Engineer: The target is a polyketide cyclase from Pseudomonadota: MQVEHSVLVNAAPERLFSLYADVSNWNRWDPDTKASSIGGPFQAGTRGSLTPTKGNTVPMLLTSVVSDRSFTVEVRIPLFRMVFEHELLPMEEATKVIHRVTFSGALAFLLGRVIGSQLNKGLPVTLAKLKASAEA

The starting minibinder is: DDDDELDEEELEELKEEVEELMEEAVEEYQDGRSEEFAAALAEIYRKVEEALSKASDPEERDKTVSRFTERFAEIFQRLFIFGQ

Co-folded model of the target and the binder:
Amino acid sequence: MQVEHSVLVNAAPERLFSLYADVSNWNRWDPDTKASSIGGPFQAGTRGSLTPTKGNTVPMLLTSVVSDRSFTVEVRIPLFRMVFEHELLPMEEATKVIHRVTFSGALAFLLGRVIGSQLNKGLPVTLAKLKASAEA
Amino acid sequence: DDDDELDEEELEELKEEVEELMEEAVEEYQDGRSEEFAAALAEIYRKVEEALSKASDPEERDKTVSRFTERFAEIFQRLFIFGQ
Repeated sequence: MQVEHSVLVNAAPERLFSLYADVSNWNRWDPDTKASSIGGPFQAGTRGSLTPTKGNTVPMLLTSVVSDRSFTVEVRIPLFRMVFEHELLPMEEATKVIHRVTFSGALAFLLGRVIGSQLNKGLPVTLAKLKASAEA
Repeated sequence: DDDDELDEEELEELKEEVEELMEEAVEEYQDGRSEEFAAALAEIYRKVEEALSKASDPEERDKTVSRFTERFAEIFQRLFIFGQ
């Protein structure tokens, strides 16, 4: 089960990637994040934490980072796994930004529906704010 | 047999039980009781899967899951609202 949204941004992939790599300031473009941090460099294998605007701090794991191209975060709870993919695709005069979330685990049929509904409403807003930040 | 399909009263009772387990799961997570949190989630899974095993087709399964979504979403978002 998967949710995906995209936006075209009038900025270079490098500019957008710098916003991704600035983990402590994700709350400047992600309205659903209150605080976020990583315990090492912005690379695969680094662990961190994410405090949502509502709810509890969760651990997160960077599972993939490709400079100026993409990064992927994994969040796990019992019986439920979320994979947050972020892709930057260069276009002639813009960058296509794709945010995608994939749900798995025994509770995915229920929690994926609930959280997927939230993300279908929230991801377009997050992408619009990321666009505004990158183009500023 | 009598257990081939859940009636409306049985579905409402199940919904209430799952909501109580969700409230418990929220409290267990917030208090750092990770084993109890995992157990509450496993119980929710077991109860919902039992109800869904009695659904006759995909449309009935979807309707059954939908009975939990409004209240379940409200309770669960107290734990997490995910962006990105």

Analyst: All structures and binding effects discussed here are computed predictions, not experimental findings.

Engineer: Does mutating the binder's Ala38 to Leu, Phe72 to Val, Leu79 to His and Gln84 to Phe affect binding at all?

Analyst: Yes, it greatly weakens predicted binding, and no reliable complex emerges. In the starting design, our template, Gln84 lies against target Trp26 and Phe84 and hydrogen-bonds to target Asp30 and His86. A phenyl ring cannot make those bonds, which may contribute, though the other mutations could matter too.

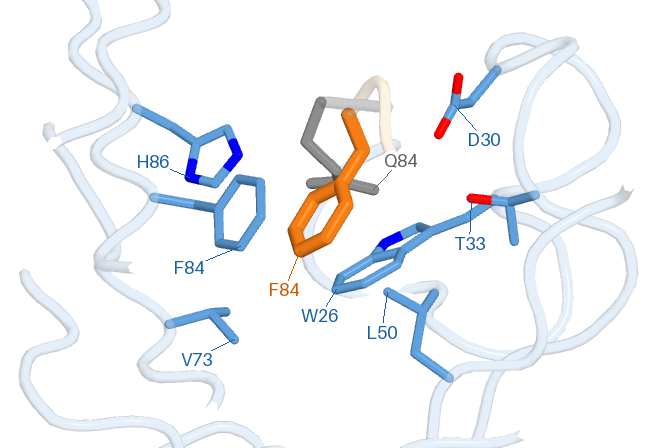
Binder Gln84 to Phe near target Trp26, Asp30 and His86, with the old side chain gray, the new one orange and target residues blue. In every panel, a dashed line is a polar contact in that particular model; the text counts only contacts that most of the models share.

Engineer: Is the variant with Ala38 to Ser and Arg78 to Lys a stronger binder than the template, or a weaker one?

Analyst: A weaker one, by prediction. Ser38 still meets target Pro78, and Lys78 forms a backbone hydrogen bond with target Asn56, which arginine only grazed. However, binder Phe76 loses contact with target Ile77. That loss, or a polar serine against a nonpolar proline, may be the cost.

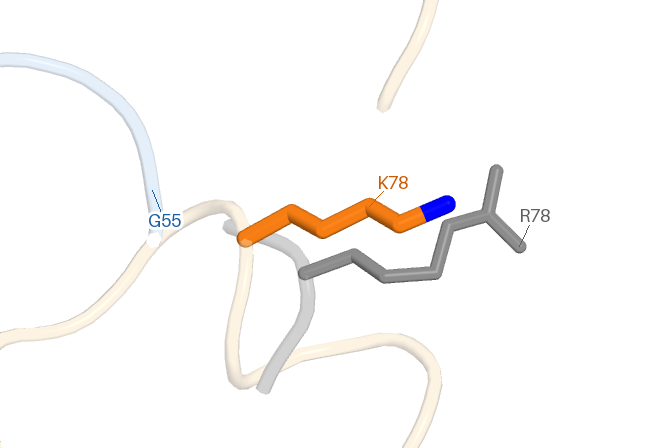
Binder Arg78 to Lys beside target Gly55.

Engineer: Will Ala42 to His, Asp62 to Leu, Phe80 to Tyr and Phe82 to Leu let the binder engage more strongly?

Analyst: No, far less strongly in the prediction, which leaves its placement uncertain. Leucine cannot keep Asp62's salt bridge to target Arg113, and Tyr80 adds a hydroxyl where phenylalanine met the target's nonpolar Val58 and Ile77. Either could hurt, but neither is isolated.

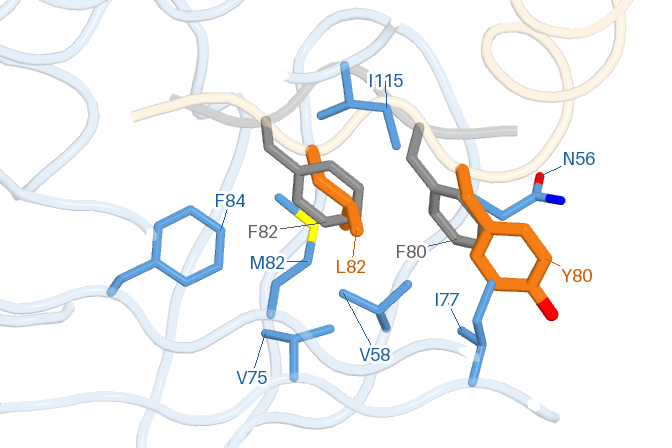
Binder Phe82 to Leu and Phe80 to Tyr near target Val58, Ile77 and Met82.

Engineer: Do Arg78 to Tyr and Phe82 to Tyr do anything to binding?

Analyst: Yes, they strengthen predicted binding, and this variant becomes the template. Tyr78 makes a backbone hydrogen bond to target Asn56. Tyr82 stays against target Met82 and Phe84 while trading target Val75 and Ile115 for Leu50 and Val58. Binder Gln77 gains a backbone bond with target Gly55, although binder Gln84 lets go of target Asp30. A closer fit along the target's Gly55 loop may outweigh the losses.

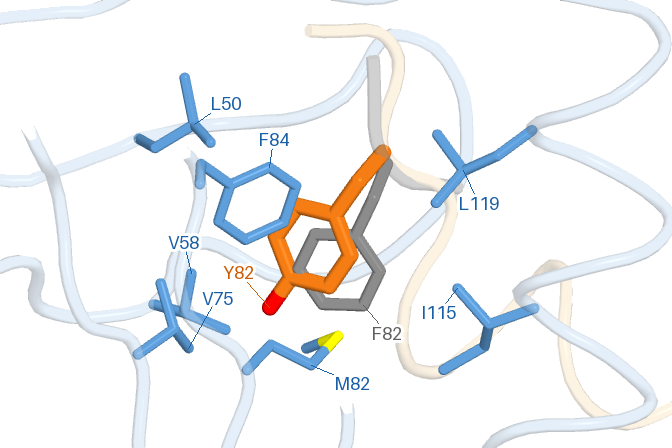
Binder Phe82 to Tyr among target Leu50, Val58, Met82 and Phe84.

Engineer: Which describes Gln30 to Thr, Glu49 to Phe, Asp62 to Glu and Thr69 to Leu: stronger than the new template, or weaker?

Analyst: Much weaker, as modelled, with no dependable binding position. Thr69, on the binder's third helix, fits against target Leu110 and Val114, where leucine may be too bulky. Glu62 keeps the charge, but its extra length could disturb the pairing with target Arg113.

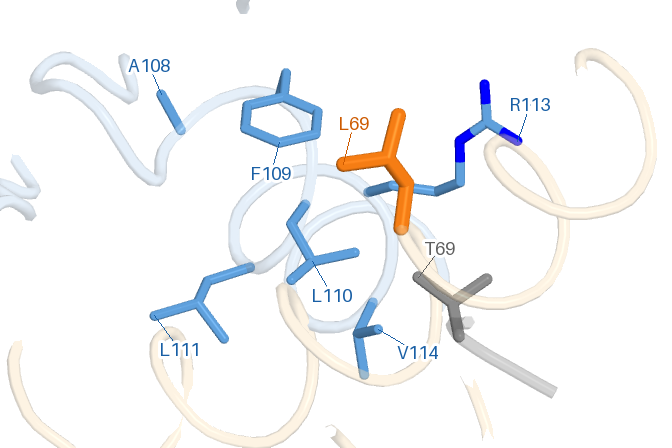
Binder Thr69 to Leu, overlaid on the template's pose, near target Leu110 and Val114.

Engineer: Will Thr69 to Ala and Ile81 to Asn give a firmer hold?

Analyst: No, the predicted hold is far weaker. Ala69 hardly reaches target Leu110 and Val114. In the binder's tail, Ile81 rested against target Lys54 and Gln118, whereas Asn81 only brushes target Pro52. Binder Gln77 also loses its bond to target Gly55. Both mutations reduce packing, which probably loosens helix and tail together.

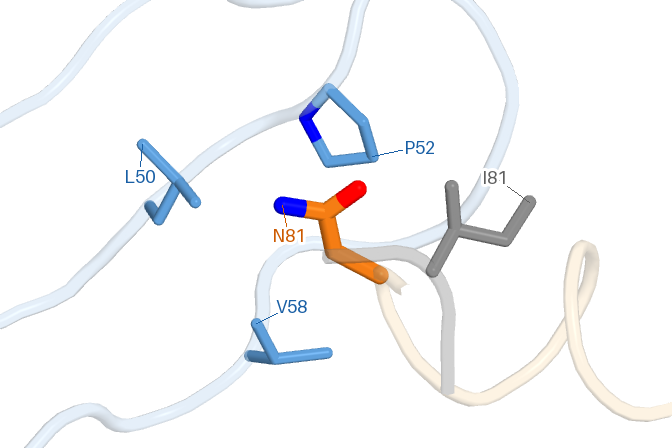
Binder Ile81 to Asn near target Leu50, Pro52 and Val58, with the old binder overlaid on the new pose.

Engineer: Do Phe37 to Gln and Ala73 to Lys change binding at all?

Analyst: Yes, predicted binding falls sharply, and the complex is unresolved. Phe37, on the binder's second helix, covers target Ile77 and Pro78, a nonpolar patch likely to suit glutamine poorly. Lys73 also adds length and charge where alanine skimmed target Val114 and Gln118.

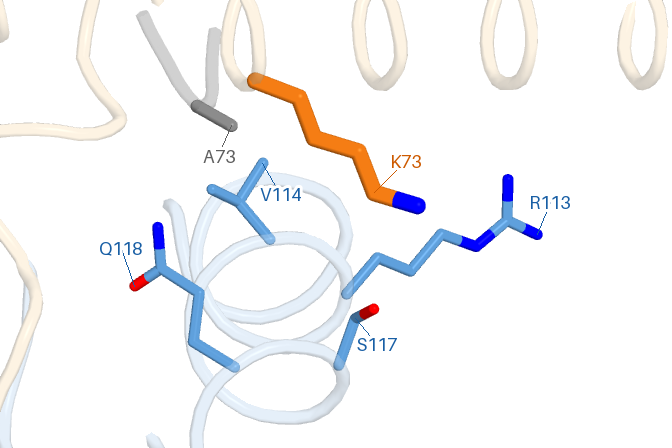
Binder Ala73 to Lys near target Val114 and Gln118.

Engineer: Do Leu52 to Phe and Phe80 to Met make a stronger binder or a weaker one?

Analyst: A far weaker one in the model, with no trustworthy new contacts. Leu52 meets target Phe109, where a ring might crowd. Flexible Met80 may cover target Val58 and Ile77 less well than phenylalanine. Staying hydrophobic is apparently not enough for this pair.

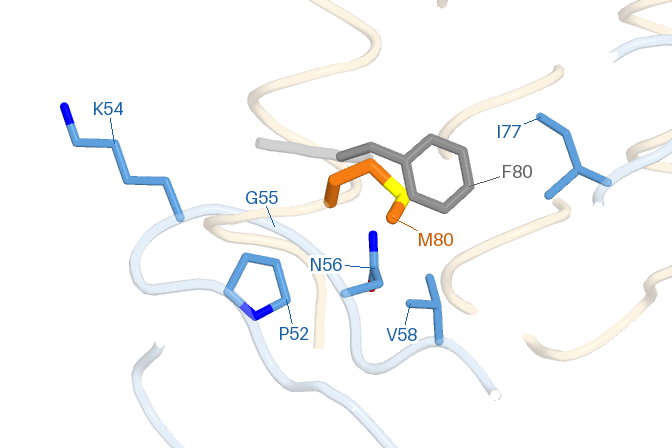
Binder Phe80 to Met, overlaid on the template's pose, near target Val58 and Ile77.

Engineer: Will Tyr29 to Leu, Ala38 to Ile, Val65 to Ala and Phe72 to Ala tighten engagement?

Analyst: No, it is predicted to be much looser, without a settled arrangement. Leucine lacks the hydroxyl that Tyr29 can offer the backbone of target Thr57. The alanines also remove bulk facing the target helix from Phe109 to Val114, plausibly leaving gaps.

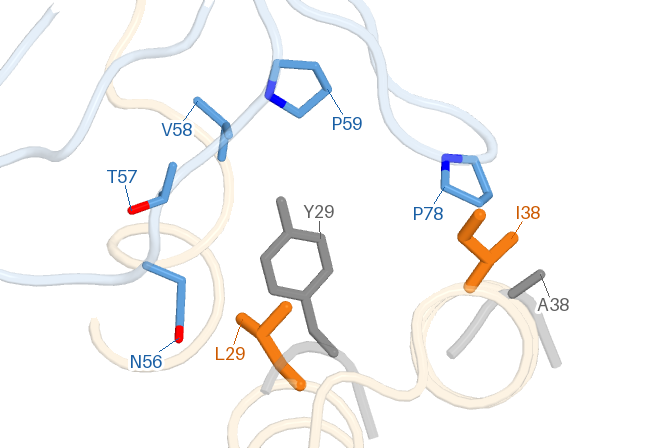
Binder Tyr29 to Leu and Ala38 to Ile, overlaid on the template's pose, near target Asn56, Thr57 and Pro78.

Engineer: Do Gln30 to Glu, Val65 to Ile, Ser66 to Asp and Tyr82 to Val have any effect?

Analyst: Yes, they strengthen computed binding, and all carry forward into the template. Asp66 turns serine's hydrogen bond with target Arg113 into a salt bridge, alongside that of binder Asp62. Ile65 keeps valine's contacts with target Phe109 and Arg113. Glu30 eases away from target Asn56, and Val82 retains target Leu50 and Phe84 but gives up target Val58 and Met82. The added charge pairing is a plausible cause, though no variant isolates it.

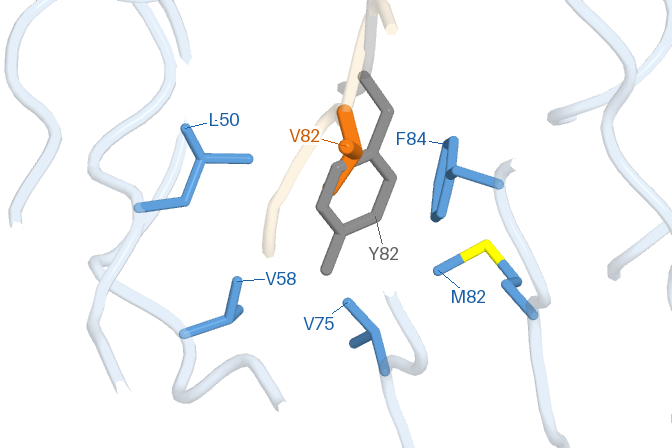
Binder Tyr82 to Val among target Leu50, Val58, Met82 and Phe84.

Engineer: Against that template, is Tyr29 to Asp, Tyr45 to Asn, Phe72 to Leu and Leu79 to Val a stronger or weaker combination?

Analyst: Far weaker, by prediction, and the binder cannot be placed reliably. It loses the rings of Tyr29 against target Asn56, Tyr45 against target Ala106, Leu107 and Phe109, and Phe72 against target Leu110 and Val114. Smaller side chains probably cannot cover those surfaces.

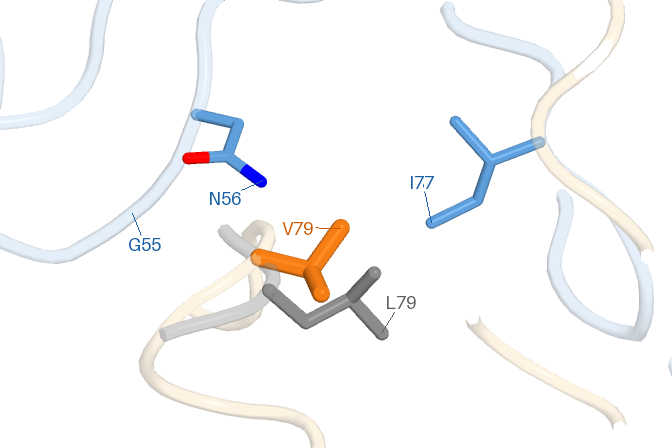
Binder Leu79 to Val near target Gly55, Asn56 and Ile77.

Engineer: Will Glu49 to Phe and Gln84 to Glu let it bind more strongly?

Analyst: No, much less strongly in the model, with no clear bound geometry. Glu49 only grazes target Phe109, while Gln84 hydrogen-bonds to target Asp30 in this template. Glu84 would replace a hydrogen-bond donor with a negative charge beside that acid, so repulsion is a reasonable suspicion.

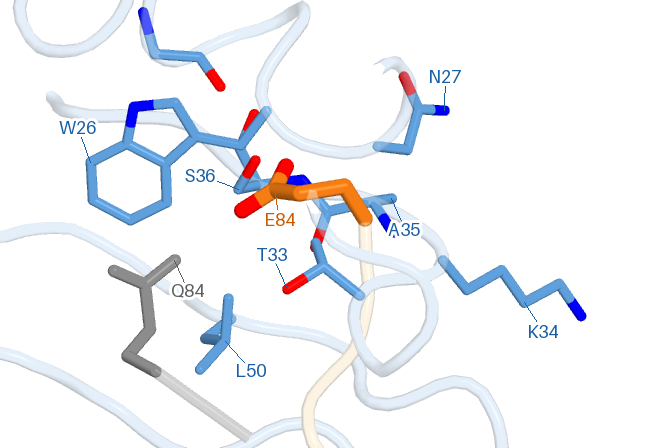
Binder Gln84 to Glu, overlaid on the template's pose, near target Trp26 and Thr33.

Engineer: Do Glu30 to Leu, Ala38 to Gly, Ile44 to Tyr and Gln84 to Met alter binding?

Analyst: Yes, they are predicted to weaken it greatly, leaving no credible complex. Methionine resembles Gln84 in length but lacks its amide for bonding to target Asp30 and His86. Gly38 removes the methyl touching target Pro78 and may destabilize the binder's helix.

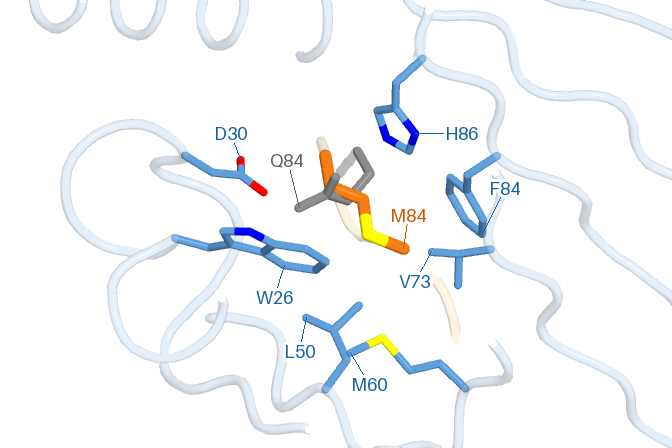
Binder Gln84 to Met near target Trp26, Asp30 and His86.

Engineer: Is the variant with Glu30 to Asp, Phe37 to Leu, Leu41 to Lys and Asp62 to Glu stronger or weaker?

Analyst: Much weaker, as computed, and its position is uncertain. Leu41 nestles among target Ile77, Pro78 and Leu107. Lysine would bring an unpaired charge into that greasy patch, likely a costly change, while Leu37 offers it less surface.

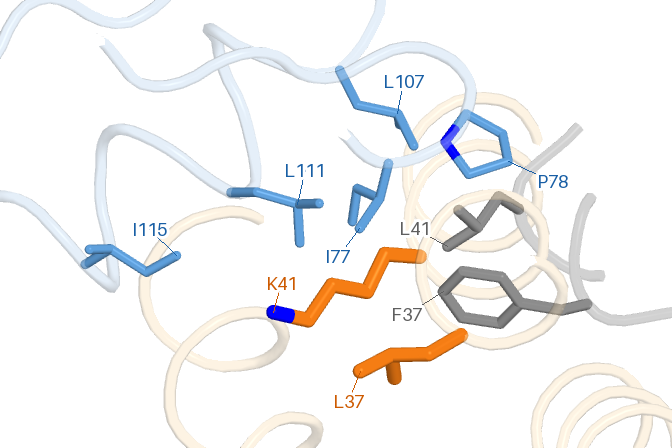
Binder Leu41 to Lys and Phe37 to Leu, overlaid on the template's pose, near target Ile77, Pro78 and Leu107.

Engineer: Will Asp31 to Ala and Phe76 to Ala help it engage more strongly?

Analyst: No, predicted engagement is weaker. Binder position 31 has no steady target contact either way. Phe76 spans target Leu111, Val114 and Ile115, of which alanine reaches only Val114, and binder Phe72 slips off that same valine. Lost hydrophobic packing is the likelier explanation.

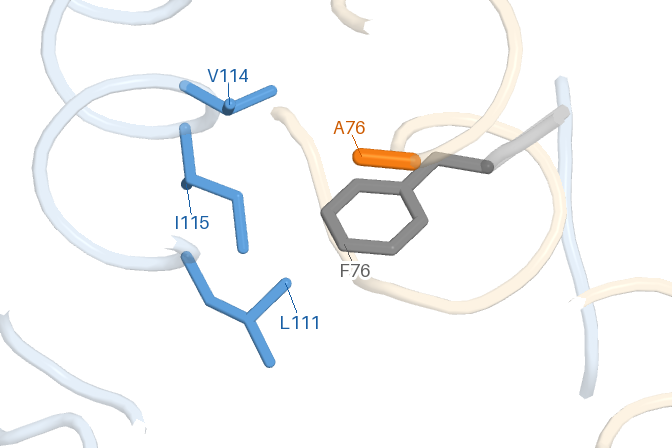
Binder Phe76 to Ala facing target Leu111, Val114 and Ile115.

Engineer: Do Ile44 to Val, Asp62 to Tyr, Gln77 to Leu and Gln84 to Arg make any difference?

Analyst: Yes, modelled binding drops steeply, with no convincing fit. Ile44 and Gln77 make only light contact. Tyr62, however, forfeits the salt bridge to target Arg113, and Arg84 may be too long for glutamine's site by target Trp26 and His86.

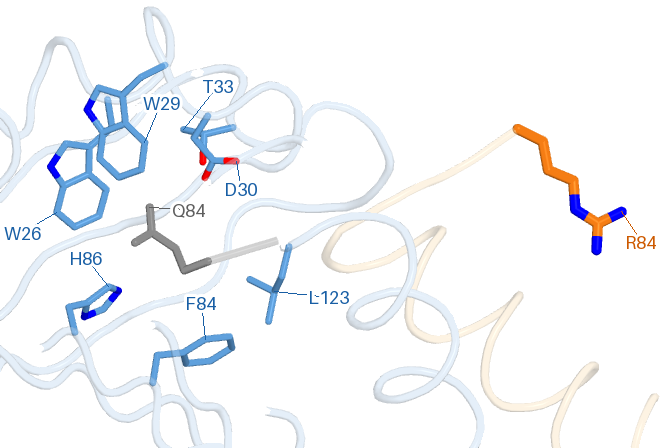
Binder Gln84 to Arg, overlaid on the template's pose, near target Trp26, Asp30 and His86.

Engineer: Would Phe37 to Ile, Leu41 to Lys, Leu52 to Trp and Gly83 to Ser give a stronger binder or a weaker one?

Analyst: A far weaker one is predicted, with no reliable orientation. Lys41 again puts charge where leucine met nonpolar residues. Gly83 passes close to target Asp30 and Leu123, where even serine might crowd or restrict the tail. Their separate contributions are unknown.

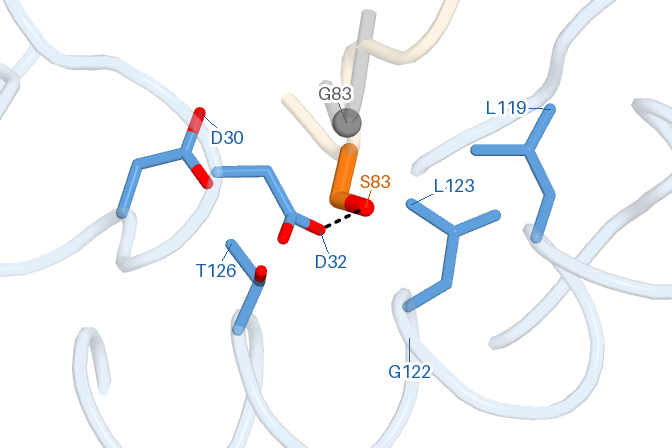
Binder Gly83 to Ser near target Asp30, Asp32 and Leu123.

Engineer: Will Leu41 to Met, Ala73 to Val, Phe76 to Tyr and Leu79 to Gln strengthen the grip?

Analyst: No, the expected grip is much weaker, and the complex is poorly defined. Tyr76 could bury a hydroxyl against target Leu111 and Ile115, and Met41 may fit target Ile77 and Leu107 less neatly. The contacts don't settle the cause.

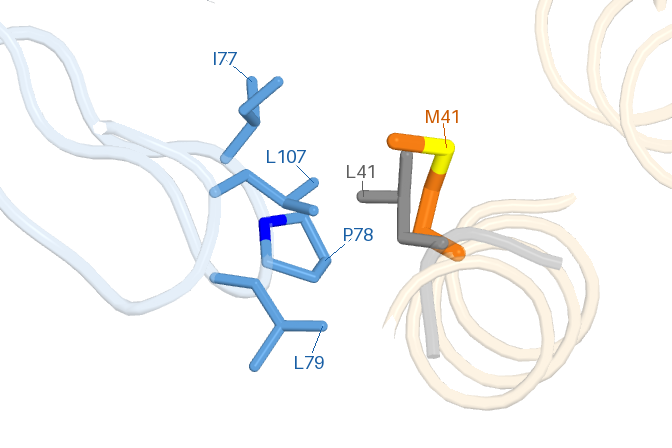
Binder Leu41 to Met near target Ile77, Pro78 and Leu107.

Engineer: Do Tyr45 to Trp and Ile81 to Val do anything to binding?

Analyst: Yes, they weaken predicted binding severely, leaving the placement in doubt. Tryptophan may be too large for tyrosine's spot against target Ala106, Leu107 and Phe109. Valine could keep Ile81's backbone bond to target Lys54, but has less reach toward target Gln118.

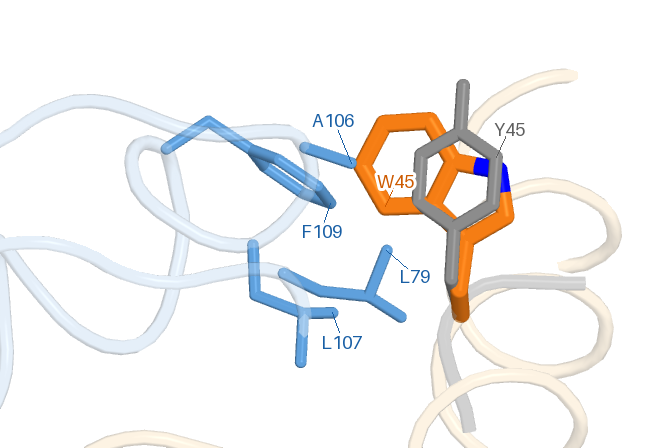
Binder Tyr45 to Trp near target Ala106, Leu107 and Phe109.

Engineer: Which design is best overall?

Analyst: The current template, predicted to bind far better than the start, with a confidently modelled interface. It carries Gln30 to Glu, Val65 to Ile, Ser66 to Asp, Arg78 to Tyr and, by way of tyrosine, Phe82 to Val: DDDDELDEEELEELKEEVEELMEEAVEEYEDGRSEEFAAALAEIYRKVEEALSKASDPEERDKTIDRFTERFAEIFQYLFIVGQ

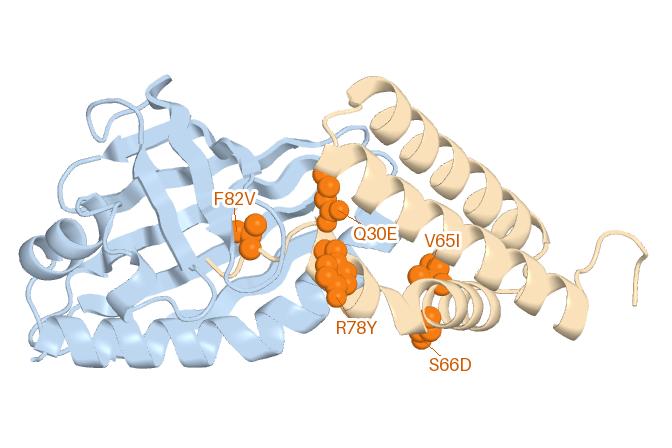
The final complex, with the target pale blue, the binder pale orange and side chains that differ from the start as orange spheres.

Engineer: What does this target want from a binder?

Analyst: The predictions favor closely fitted hydrophobic side chains. Binder Phe37, Ala38 and Leu41 cover the patch around target Pro78, while binder Tyr45, Val48, Leu52, Ile65, Thr69, Phe72 and Phe76 line the target from Ala106 to Ile115. Aspartates at binder positions 62 and 66 pair with target Arg113.

Binder Tyr29, Tyr78 and Ile81 hydrogen-bond to the target loop from Lys54 to Thr57. The favored tail has an aromatic Phe80, a nonpolar Ile81 and a neutral amide, Gln84, beside target Asp30 and His86. Binder position 82 can do without a ring.

The predictions argue against putting charged or polar groups on the hydrophobic face, shrinking its aromatics, enlarging residues that already fit, or replacing Gln84. Since every variant combines mutations, each single-position preference remains an inference.